The starting design is a 113-residue nanobody that sits against strands and an adjoining loop of its target, an ArsR family transcriptional regulator from Sulfolobaceae. Nothing here was measured: all structures and binding effects are computed predictions.

Target sequence: MSDDLKKIIELLNNPVLSNSSRLGILISLYILGKTTFAELQKSTEIPKSSLHMHLQILEENGLVTVKKIPTLSGPRTIVQITEKGVEEIKKYINVIRDIKI

Starting design: DVQLVESGGGLVQPGGSLRLSCAASESIDDGETMAWYRQGPGEQRELVAVIFFDGEIEYADSVKGRFTISRDNAKNMVYLLMSNLRPEDTAVYYCNRIGAEPWGQGTQVTVSS

Structure prediction before any mutation:
Amino acid sequence: MSDDLKKIIELLNNPVLSNSSRLGILISLYILGKTTFAELQKSTEIPKSSLHMHLQILEENGLVTVKKIPTLSGPRTIVQITEKGVEEIKKYINVIRDIKI
Amino acid sequence: DVQLVESGGGLVQPGGSLRLSCAASESIDDGETMAWYRQGPGEQRELVAVIFFDGEIEYADSVKGRFTISRDNAKNMVYLLMSNLRPEDTAVYYCNRIGAEPWGQGTQVTVSS
């Protein structure tokens, strides 16, 4: 238990992913891959302004990319998890999977 | 850097058809949004058709019902089937990932009676 507890505490000390909304966003993107801001908002149910703020923090930390692309129906915001983001989420998945219950 | 080579242009009469091809030098991720653009003489490059990473398609109003964009991910190809061509469709046609640079050389389409 002490090794499992240490691993959990290290996850909680992550200044970016210890926020439950940002962790939830990154997990959602891990599952979805590339998606739109609108679909991500629908999937996560996070208010627009909060989602924008969290994506900015995730992007500043290299965990996601956020691109606004011009389309015929107007600009769309495309969100995608990075390779670094995938690696970070795999750390969480591995810790949770390895916990003996 | 992915290199994109456009082909299939030519001289056609009004009402004619052409199929443009866009070949990528490397595998394009299935999740890329691809687009066809065109640039007429003295004009800015404009977006003509988009095929999104999720398969959604958009067309400029000027080409709706006449042009069809498609992709073949196994061959790293994007296509633009142009039907019922008009003189105003005369342009150099380019393909690219949407919003990306650099541009290929494009392929000339000339519609003239």
């Amino acid at each position: 238990m002490s090794d499992d507890l240490k691993k959990i505490i290290e996850l909680l000390n992550n200044p970016v992913l210890s926020n439950s909304s940002r962790l939830g966003i990154l997990i959602s993107l891990y599952i979805l891959g590339k998606t739109t801001f609108a679909e991500l908002q629908k999937s996560t149910e996070i208010p627009k302004s909060s989602l924008h703020m969290h994506l900015q923090i995730l992007e500043e930390n290299g965990l996601v990319t956020v691109k606004k692309i011009p389309t015929l129906s107007g600009p769309r915001t495309i969100v995608q998890i990075t390779e670094k983001g995938v690696e970070e989420i795999k750390k969480y998945i591995n810790v949770i999977r390895d916990i003996k219950i | 850097d992915v290199q994109l080579v456009e082909s299939g242009g030519g001289l056609v009469q009004p009402g004619g058809s052409l199929r443009l091809s866009c070949a990528a030098s490397e595998s394009i991720d299935d999740g890329e949004t691809m687009a066809w653009y065109r640039q007429g003489p003295g004009e800015q490059r404009e977006l003509v058709a988009v095929i999104f990473f999720d398969g959604e398609i958009e067309y400029a109003d000027s080409v709706k019902g006449r042009f069809t964009i498609s992709r073949d991910n196994a061959k790293n190809m994007v296509y633009l089937l142009m039907s019922n061509l008009r003189p105003e469709d005369t342009a150099v046609y380019y393909c690219n990932r949407i919003g990306a640079e650099p541009w290929g050389q494009g392929t000339q389409v000339t519609v003239s009676s």

Numbering runs sequentially along each chain, without an antibody scheme. The binder's CDR2 supplies much of the interface: Phe53 rests on target Lys34, Thr35 and Ile78, Phe52 lies against target Thr71 and Arg76, and Glu56 and Glu58 both form salt bridges with that arginine. Framework Leu47 meets the target loop at Thr71 and Leu72, CDR1 Gly31 makes a backbone hydrogen bond to target Lys34, and CDR3 Ile98 covers target Ile69 and Thr71.

Every replacement is in the binder. Each candidate is built from and compared with the best design so far, called the reference.

What follows from Ile28Leu/Phe52Leu/Asp54Asn? Phe52 lies against target Thr71 and Arg76, while Ile28 in CDR1 and Asp54 in CDR2 have no steady partner.

Prediction: The candidate is superior by the score, and all three replacements enter the reference. Leu52 only grazes target Arg76, Asn54 brushes target Thr36, and Leu28 remains free. Binder Val50 gains contact with target Leu72, and binder Phe53 with target Thr36. A smaller residue at 52 may let its neighbours settle closer, though no replacement can be credited alone.

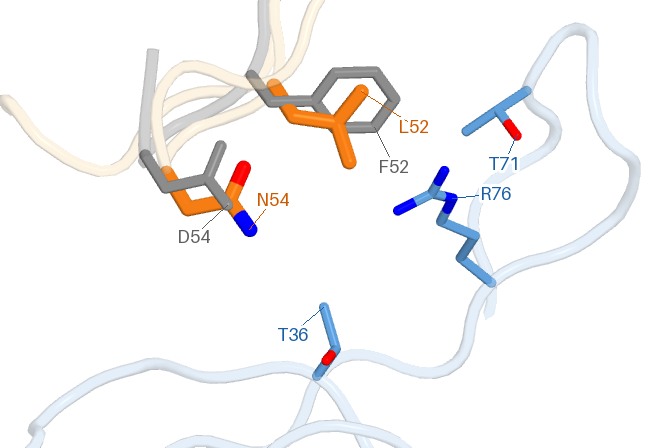
Phe52Leu/Asp54Asn near target Thr36, Thr71 and Arg76, with old side chains gray, new ones orange and target residues blue. Only one of the repeated predictions is pictured each time, with dashes for its possible hydrogen bonds; the description keeps to bonds found in a majority of the models.

How does Gly31Val/Leu52Phe/Ile98Leu fare? Gly31 bonds through its backbone to target Lys34, Leu52 grazes target Arg76, and Ile98 now covers target Ile69, Pro70 and Thr71.

Prediction: It is inferior by the score. Val31 keeps the backbone bond and Phe52 recovers its earlier contacts, but Leu98 reaches only target Ile69. Binder Thr33 and Val50 lose target Ile69 and Leu72, respectively. The restored ring may not repay the packing lost around it.

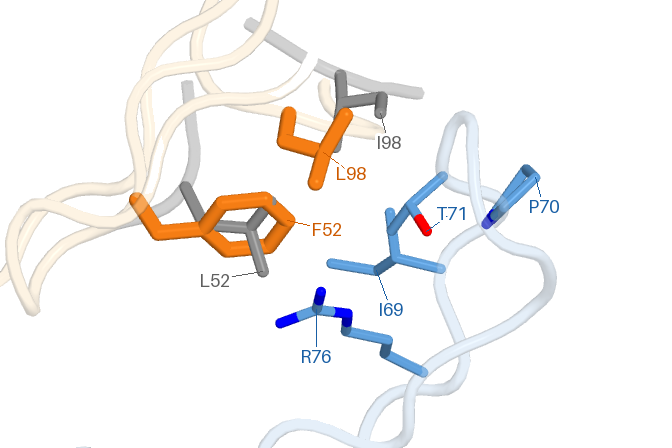
Ile98Leu/Leu52Phe beside target Ile69, Pro70, Thr71 and Arg76.

What happens with Leu52Val/Phe53Leu/Glu56Leu, all in CDR2? Phe53 rests on target Lys34, Thr35, Thr36 and Ile78, while Leu52 grazes target Arg76 and Glu56 pairs with its charge.

Prediction: By the score, this is far inferior. The binder cannot be placed with confidence, so its new contacts are unknown. Removing both an aromatic ring and a salt bridge plausibly costs too much.

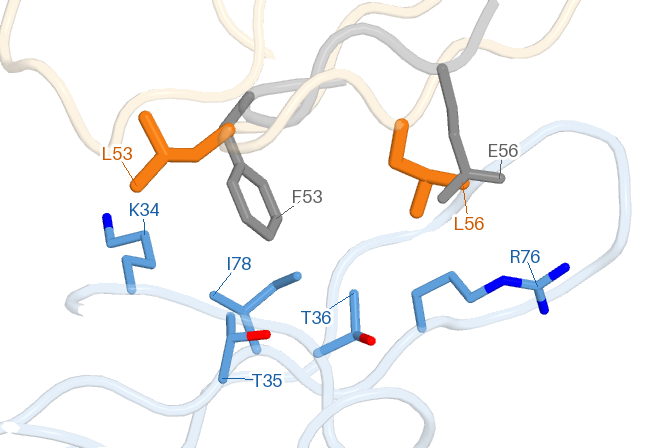
Phe53Leu/Glu56Leu with target Lys34, Thr35, Thr36, Arg76 and Ile78.

What about Phe53Leu/Glu56Pro/Ile98Lys? These replace the ring on target Lys34 to Thr36 and Ile78, a salt bridge to target Arg76, and the cover over target Ile69 to Thr71.

Prediction: The result is far inferior by the score, with no reliable binding arrangement. Proline could strain CDR2, and lysine brings charge to a largely nonpolar patch, but neither effect can be separated from the loss of the ring.

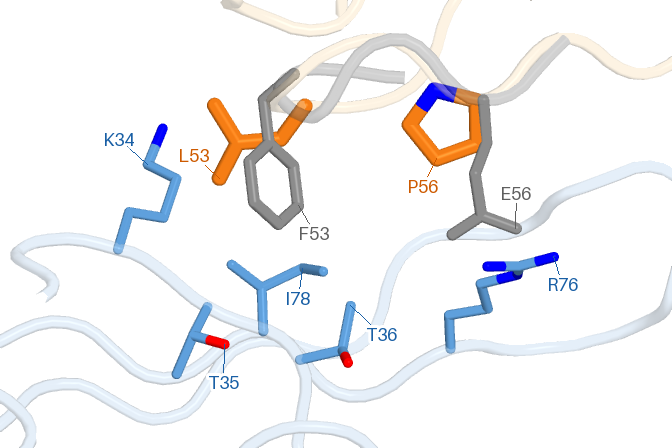
Phe53Leu/Glu56Pro laid onto the reference pose, with target Lys34, Thr35, Thr36, Arg76 and Ile78.

Where does Gly31Asn/Thr33Asp/Glu56Asn lead? In CDR1, Gly31 bonds to target Lys34 and Thr33 touches target Ile69; Glu56 pairs with target Arg76.

Prediction: This candidate is inferior by the score. Asn31 keeps the backbone bond and leans on target Lys34, while Asp33 forms a salt bridge with that lysine and still touches target Ile69. However, Asn56 has no steady partner, and binder Ile98 loses target Thr71. The new charge pair apparently does not offset these losses.

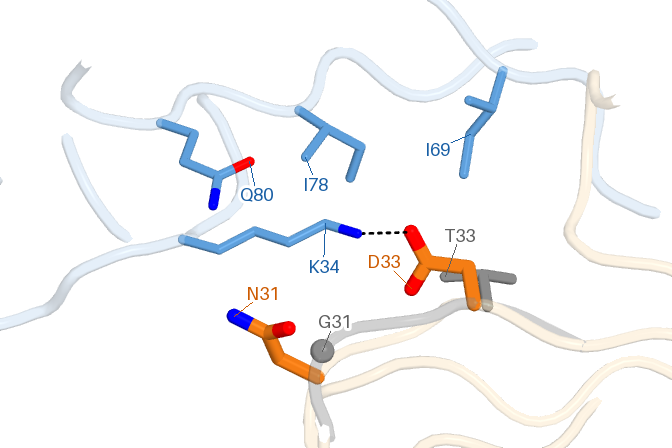
Thr33Asp/Gly31Asn near target Lys34, Ile69, Ile78 and Gln80.

What is the effect of Asp29Ser/Asn54Asp/Ile57Thr? Asn54 brushes target Thr36, while Asp29 in CDR1 and Ile57 in CDR2 make no lasting contact.

Prediction: It proves inferior by the score. None of the new residues steadily engages the target, so the contacts do little to explain the result.

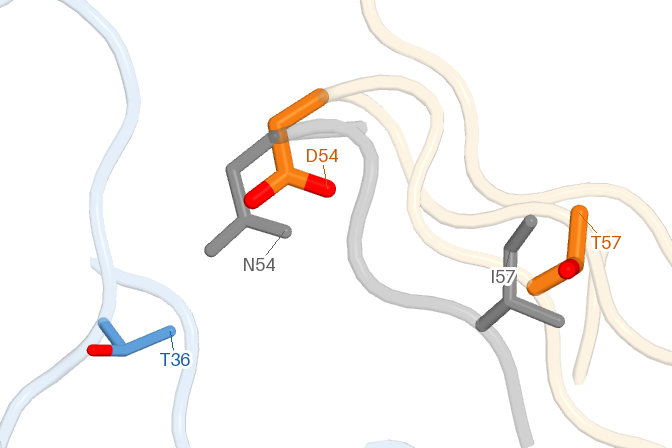
Asn54Asp/Ile57Thr shown with target Thr36.

How does Glu32Leu/Thr33Gly in CDR1 compare? Glu32 only skims target Lys34, and Thr33 rests on target Ile69.

Prediction: The pair is superior by the score and is carried into the reference. Leu32 nestles against target Lys67, Ile69 and Ile78. Gly33 has no steady contact, and binder Val50 and Ile98 no longer sit firmly on target Leu72 and Thr71, respectively. Two isoleucines and the hydrocarbon stem of a lysine likely suit leucine better than glutamate, and glycine may help the loop turn it inward.

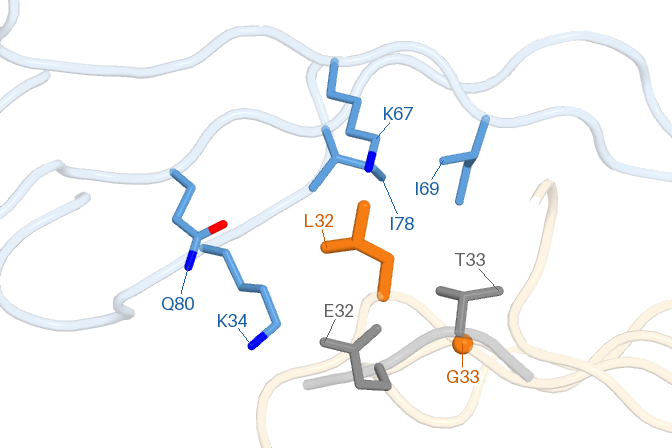
Glu32Leu/Thr33Gly among target Lys34, Lys67, Ile69, Ile78 and Gln80.

What comes of Leu32Glu/Gly33Asp/Ala100Lys? Leu32 lies on target Lys67, Ile69 and Ile78, while Gly33 and CDR3 Ala100 have no steady partner.

Prediction: By the score, the candidate is inferior. Asp33 pairs with target Lys34 and touches Ile69, but Glu32 leaves the patch, and Lys100 comes close to the positive charge of target Lys67. Lost nonpolar contact and added repulsion are both plausible causes.

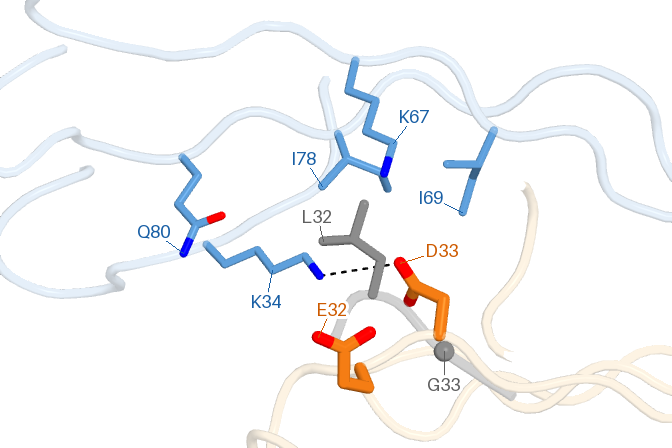
Leu32Glu/Gly33Asp beside target Lys34, Lys67, Ile69, Ile78 and Gln80.

What does Phe53Leu/Ile98Val do? Phe53 spans target Lys34, Thr35, Thr36 and Ile78, and Ile98 sits on target Ile69 and Pro70.

Prediction: It is far inferior by the score, and no dependable pose emerges. Both replacements stay hydrophobic, so that property alone seems insufficient. Every candidate containing Phe53Leu has dropped steeply, which suggests that the broad, flat ring matters, although it is never replaced alone.

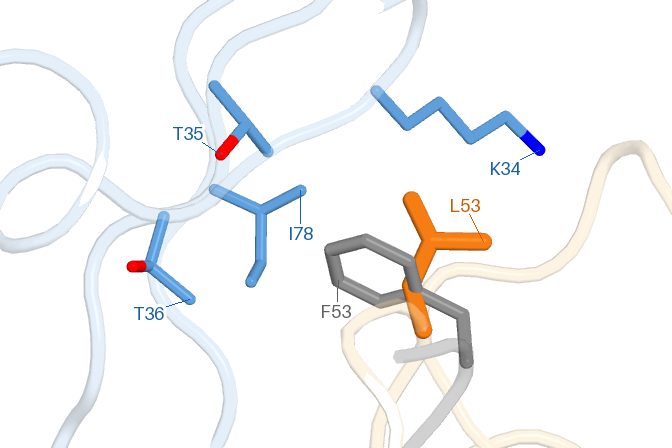
Phe53Leu against target Lys34, Thr35, Thr36 and Ile78.

How does Val50Leu/Leu52Tyr/Gly99Asn turn out? The old contacts are all light: Val50 in CDR2 with target Leu72, Leu52 with target Ile69, Thr71 and Arg76, and Gly99 in CDR3 with target Pro70.

Prediction: This combination is far inferior by the score, and the binder's position is uncertain. All three residues grow, which may crowd the surface facing the target loop.

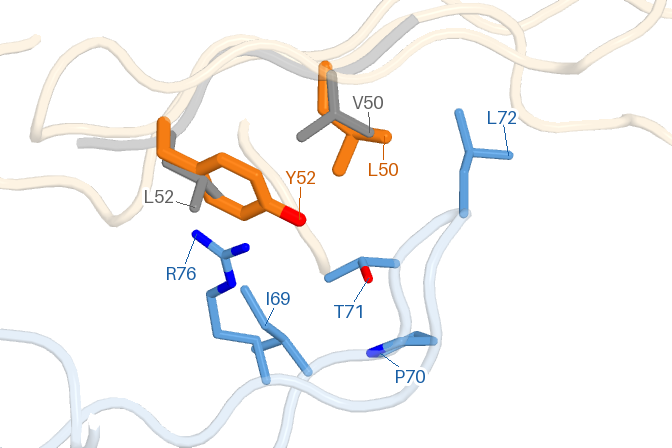
Leu52Tyr/Val50Leu with target Ile69, Pro70, Thr71, Leu72 and Arg76.

What results from Leu52Glu/Glu58Met? Leu52 skims target Ile69, Thr71 and Arg76. Glu58 hydrogen bonds to target Thr71, Ser73 and the Leu72 backbone, leans on that leucine, and pairs with target Arg76.

Prediction: The candidate is far inferior by the score and has no trustworthy placement. Glutamate at 52 may bury a charge in partly nonpolar surroundings, while methionine cannot reproduce the polar bonds at 58.

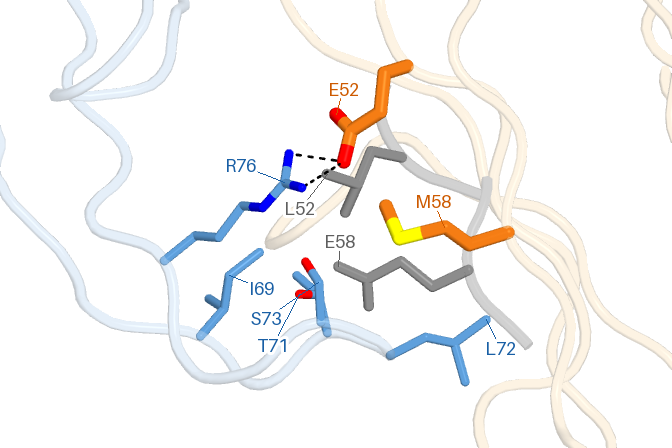
Glu58Met/Leu52Glu near target Ile69, Thr71, Leu72, Ser73 and Arg76.

Where does Glu56Asp/Tyr59Lys/Gly99Ala stand? Glu56 pairs with target Arg76, Tyr59 in CDR2 brushes target Leu72, and Gly99 brushes target Pro70.

Prediction: It is inferior by the score. Asp56 keeps the salt bridge but lies near target Glu39, another negative charge. Lys59 still brushes target Leu72, and Ala99 rests on target Pro70. Binder Asn54 gains a hydrogen bond to target Glu39, and binder Glu58 one to the target's Ser73 backbone. Repulsion between the acids may outweigh these gains.

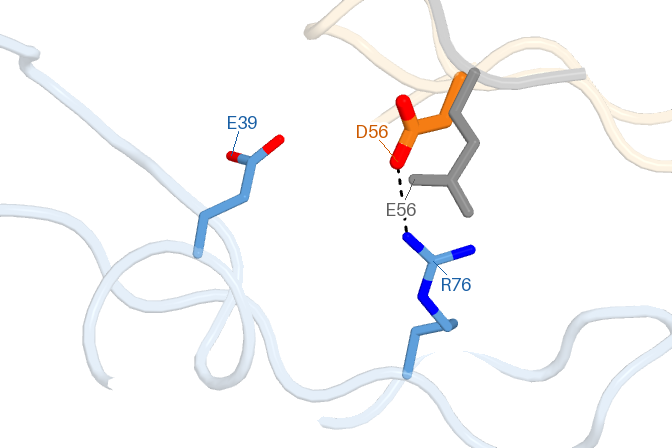
Glu56Asp with target Glu39 and Arg76.

What happens with Asp29Trp/Tyr59Leu/Gly99Leu? The old residues lightly touch target Lys34, Leu72 and Pro70, respectively.

Prediction: By the score, it is inferior. Trp29 makes a backbone bond to target Lys34, Leu59 grazes target Leu72, Leu99 covers target Ile69 and Pro70, and framework Ala60 reaches target Leu72. Yet binder Leu32 loses target Lys67 and Ile69, binder Ile98 loses target Pro70, and binder Glu56 approaches target Glu39. Leu99 may displace residues that already fit this patch.

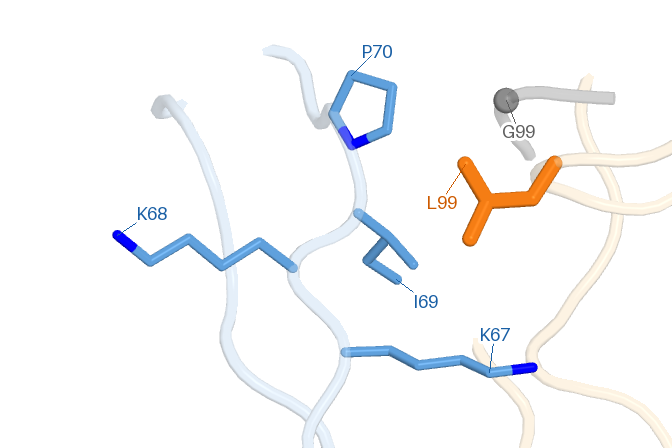
Gly99Leu beside target Lys67, Lys68, Ile69 and Pro70.

How does Leu32Trp/Leu52Trp/Phe53Val fare? Leu32 lies on target Lys67, Ile69 and Ile78, Leu52 skims target Ile69, Thr71 and Arg76, and Phe53 spans target Lys34 to Thr36 and Ile78.

Prediction: The result is far inferior by the score. Trp32 meets target Lys34 and Ile78, and Trp52 meets target Thr36, Thr71 and Arg76, but Val53 has no steady partner. Binder Ile98 comes away from target Ile69 and Pro70, and binder Glu58 loses its bond to target Thr71. The large rings seem to shift the binder without making up for Phe53.

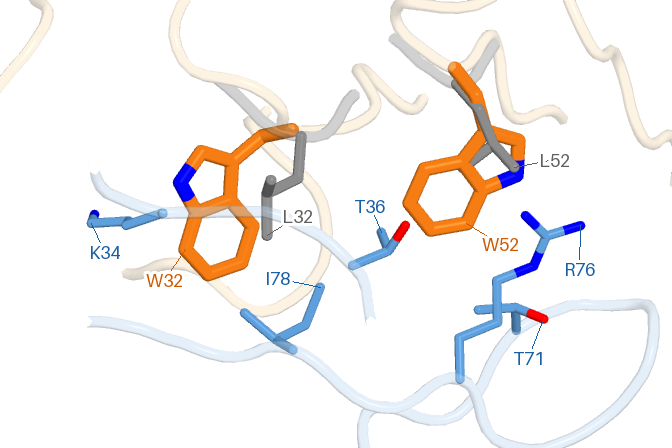
Leu32Trp/Leu52Trp with the old binder laid onto the new pose, near target Lys34, Thr36, Thr71, Arg76 and Ile78.

What about Phe53Glu/Glu58Trp/Ile98Trp? Phe53 covers target Lys34 to Thr36 and Ile78, Glu58 bonds to the target loop and Arg76, and Ile98 rests on target Ile69 and Pro70.

Prediction: This candidate is far inferior by the score, with no convincing pose. Glutamate probably cannot substitute for the ring despite the nearby target lysine, and the tryptophans may be too bulky.

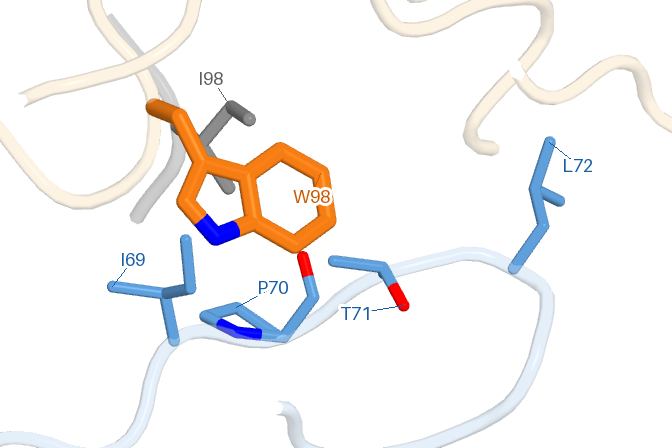
Ile98Trp laid onto the reference pose, with target Ile69, Pro70, Thr71 and Leu72.

What follows from Gly31Asp/Phe53Glu/Glu56Asp? Gly31 now only grazes target Lys34, Phe53 covers target Lys34 to Thr36 and Ile78, and Glu56 pairs with target Arg76.

Prediction: It comes out far inferior by the score, and its contacts cannot be assigned reliably. Offering acids to the target's basic residues seems a poor trade for aromatic packing.

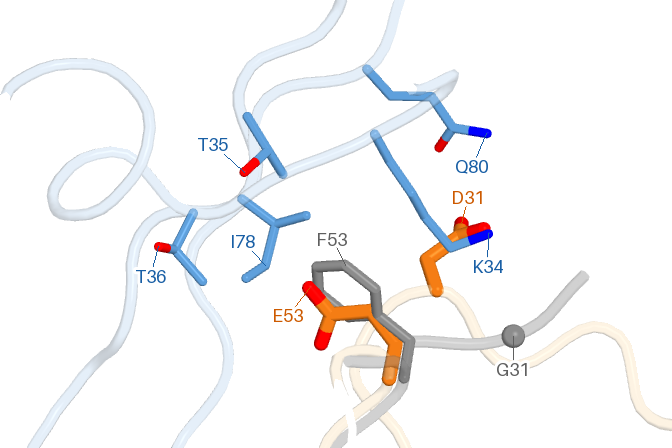
Phe53Glu/Gly31Asp laid onto the reference pose, with target Lys34, Thr35, Thr36, Ile78 and Gln80.

How does Asp30Ser/Gly31Met/Leu52Gly compare? Asp30 and Gly31 in CDR1 graze target Lys34, and Leu52 skims target Ile69, Thr71 and Arg76.

Prediction: By the score, it is far inferior, and the binder finds no clear placement. Glycine at 52 may leave a gap or loosen CDR2, and methionine at 31 may disturb CDR1. The light original contacts do not settle the cause.

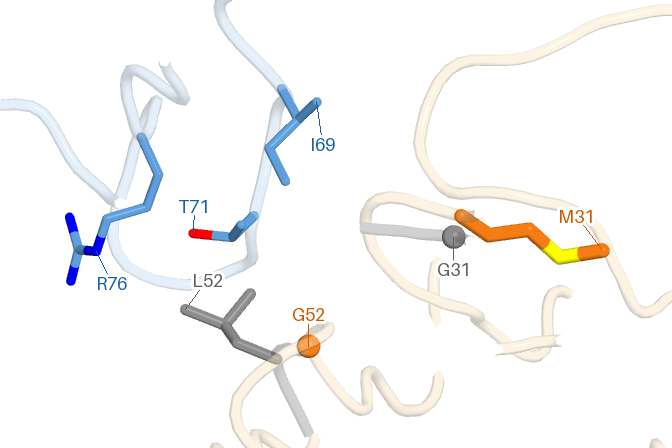
Leu52Gly/Gly31Met shown with target Ile69, Thr71 and Arg76.

What comes of Asp29Ser/Glu58Ser/Ile98Pro? Asp29 grazes target Lys34, Glu58 bonds to target Thr71, Leu72, Ser73 and Arg76, and Ile98 rests on target Ile69 and Pro70.

Prediction: The candidate is superior by the score and becomes the reference. Ser29 makes a backbone hydrogen bond to target Lys34, and Pro98 retains target Ile69 and Pro70. Ser58 gives up the salt bridge but still touches target Leu72 and bonds to its backbone. Binder Val50 and Leu52 settle onto target Thr71, with Leu52 also against target Arg76. A smaller polar residue at 58 may let the target loop approach, and proline may steady CDR3, but their contributions are not isolated.

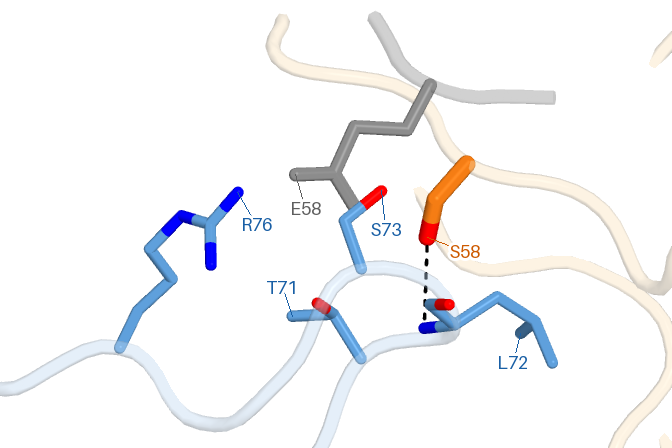
Glu58Ser beside target Thr71, Leu72, Ser73 and Arg76.

This last reference is the best design overall, carrying Ile28Leu/Asp29Ser/Glu32Leu/Thr33Gly/Phe52Leu/Asp54Asn/Glu58Ser/Ile98Pro. It is far superior to the start by the score, and its interface is predicted with moderate confidence.

Final design: DVQLVESGGGLVQPGGSLRLSCAASESLSDGLGMAWYRQGPGEQRELVAVILFNGEISYADSVKGRFTISRDNAKNMVYLLMSNLRPEDTAVYYCNRPGAEPWGQGTQVTVSS

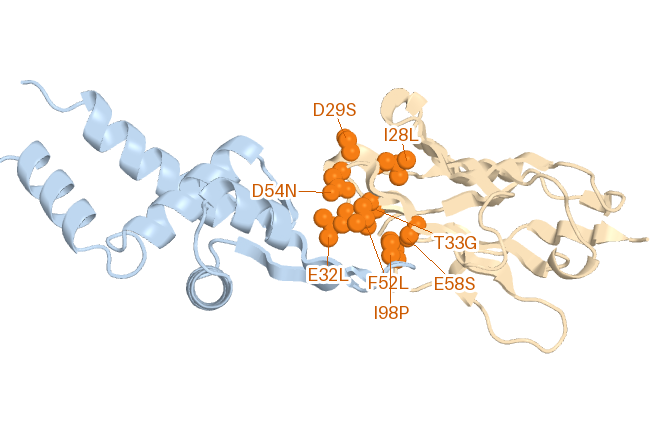
The whole final complex, with the target pale blue, the binder pale orange and side chains that differ from the start as orange spheres.

Because replacements always come in groups, the preferences at single positions remain inferences. On the target's strands, the predictions favor close hydrophobic packing: binder Phe53 over target Lys34, Thr35, Thr36 and Ile78, binder Leu32 among target Lys34, Lys67, Ile69 and Ile78, and a compact residue such as binder Pro98 on target Ile69 and Pro70. Around target Thr71 and Leu72, they favor the modest aliphatic side chains of binder Leu47, Val50, Leu52 and Ala60.

The favored polar contacts are a salt bridge from binder Glu56 to target Arg76 and hydrogen bonds from binder Asn54 to target Glu39, from binder Ser58 to the target's Leu72 backbone, and from the binder's Ser29 backbone to target Lys34.

The predictions disfavor candidates that remove the ring at binder position 53, exchange the leucine at 52 or glutamate at 56, add bulk at 99, or bring like charges near target Glu39 or Lys67. Above all, they favor side chains that let their neighbours fit, since a new contact often comes at the expense of an existing one.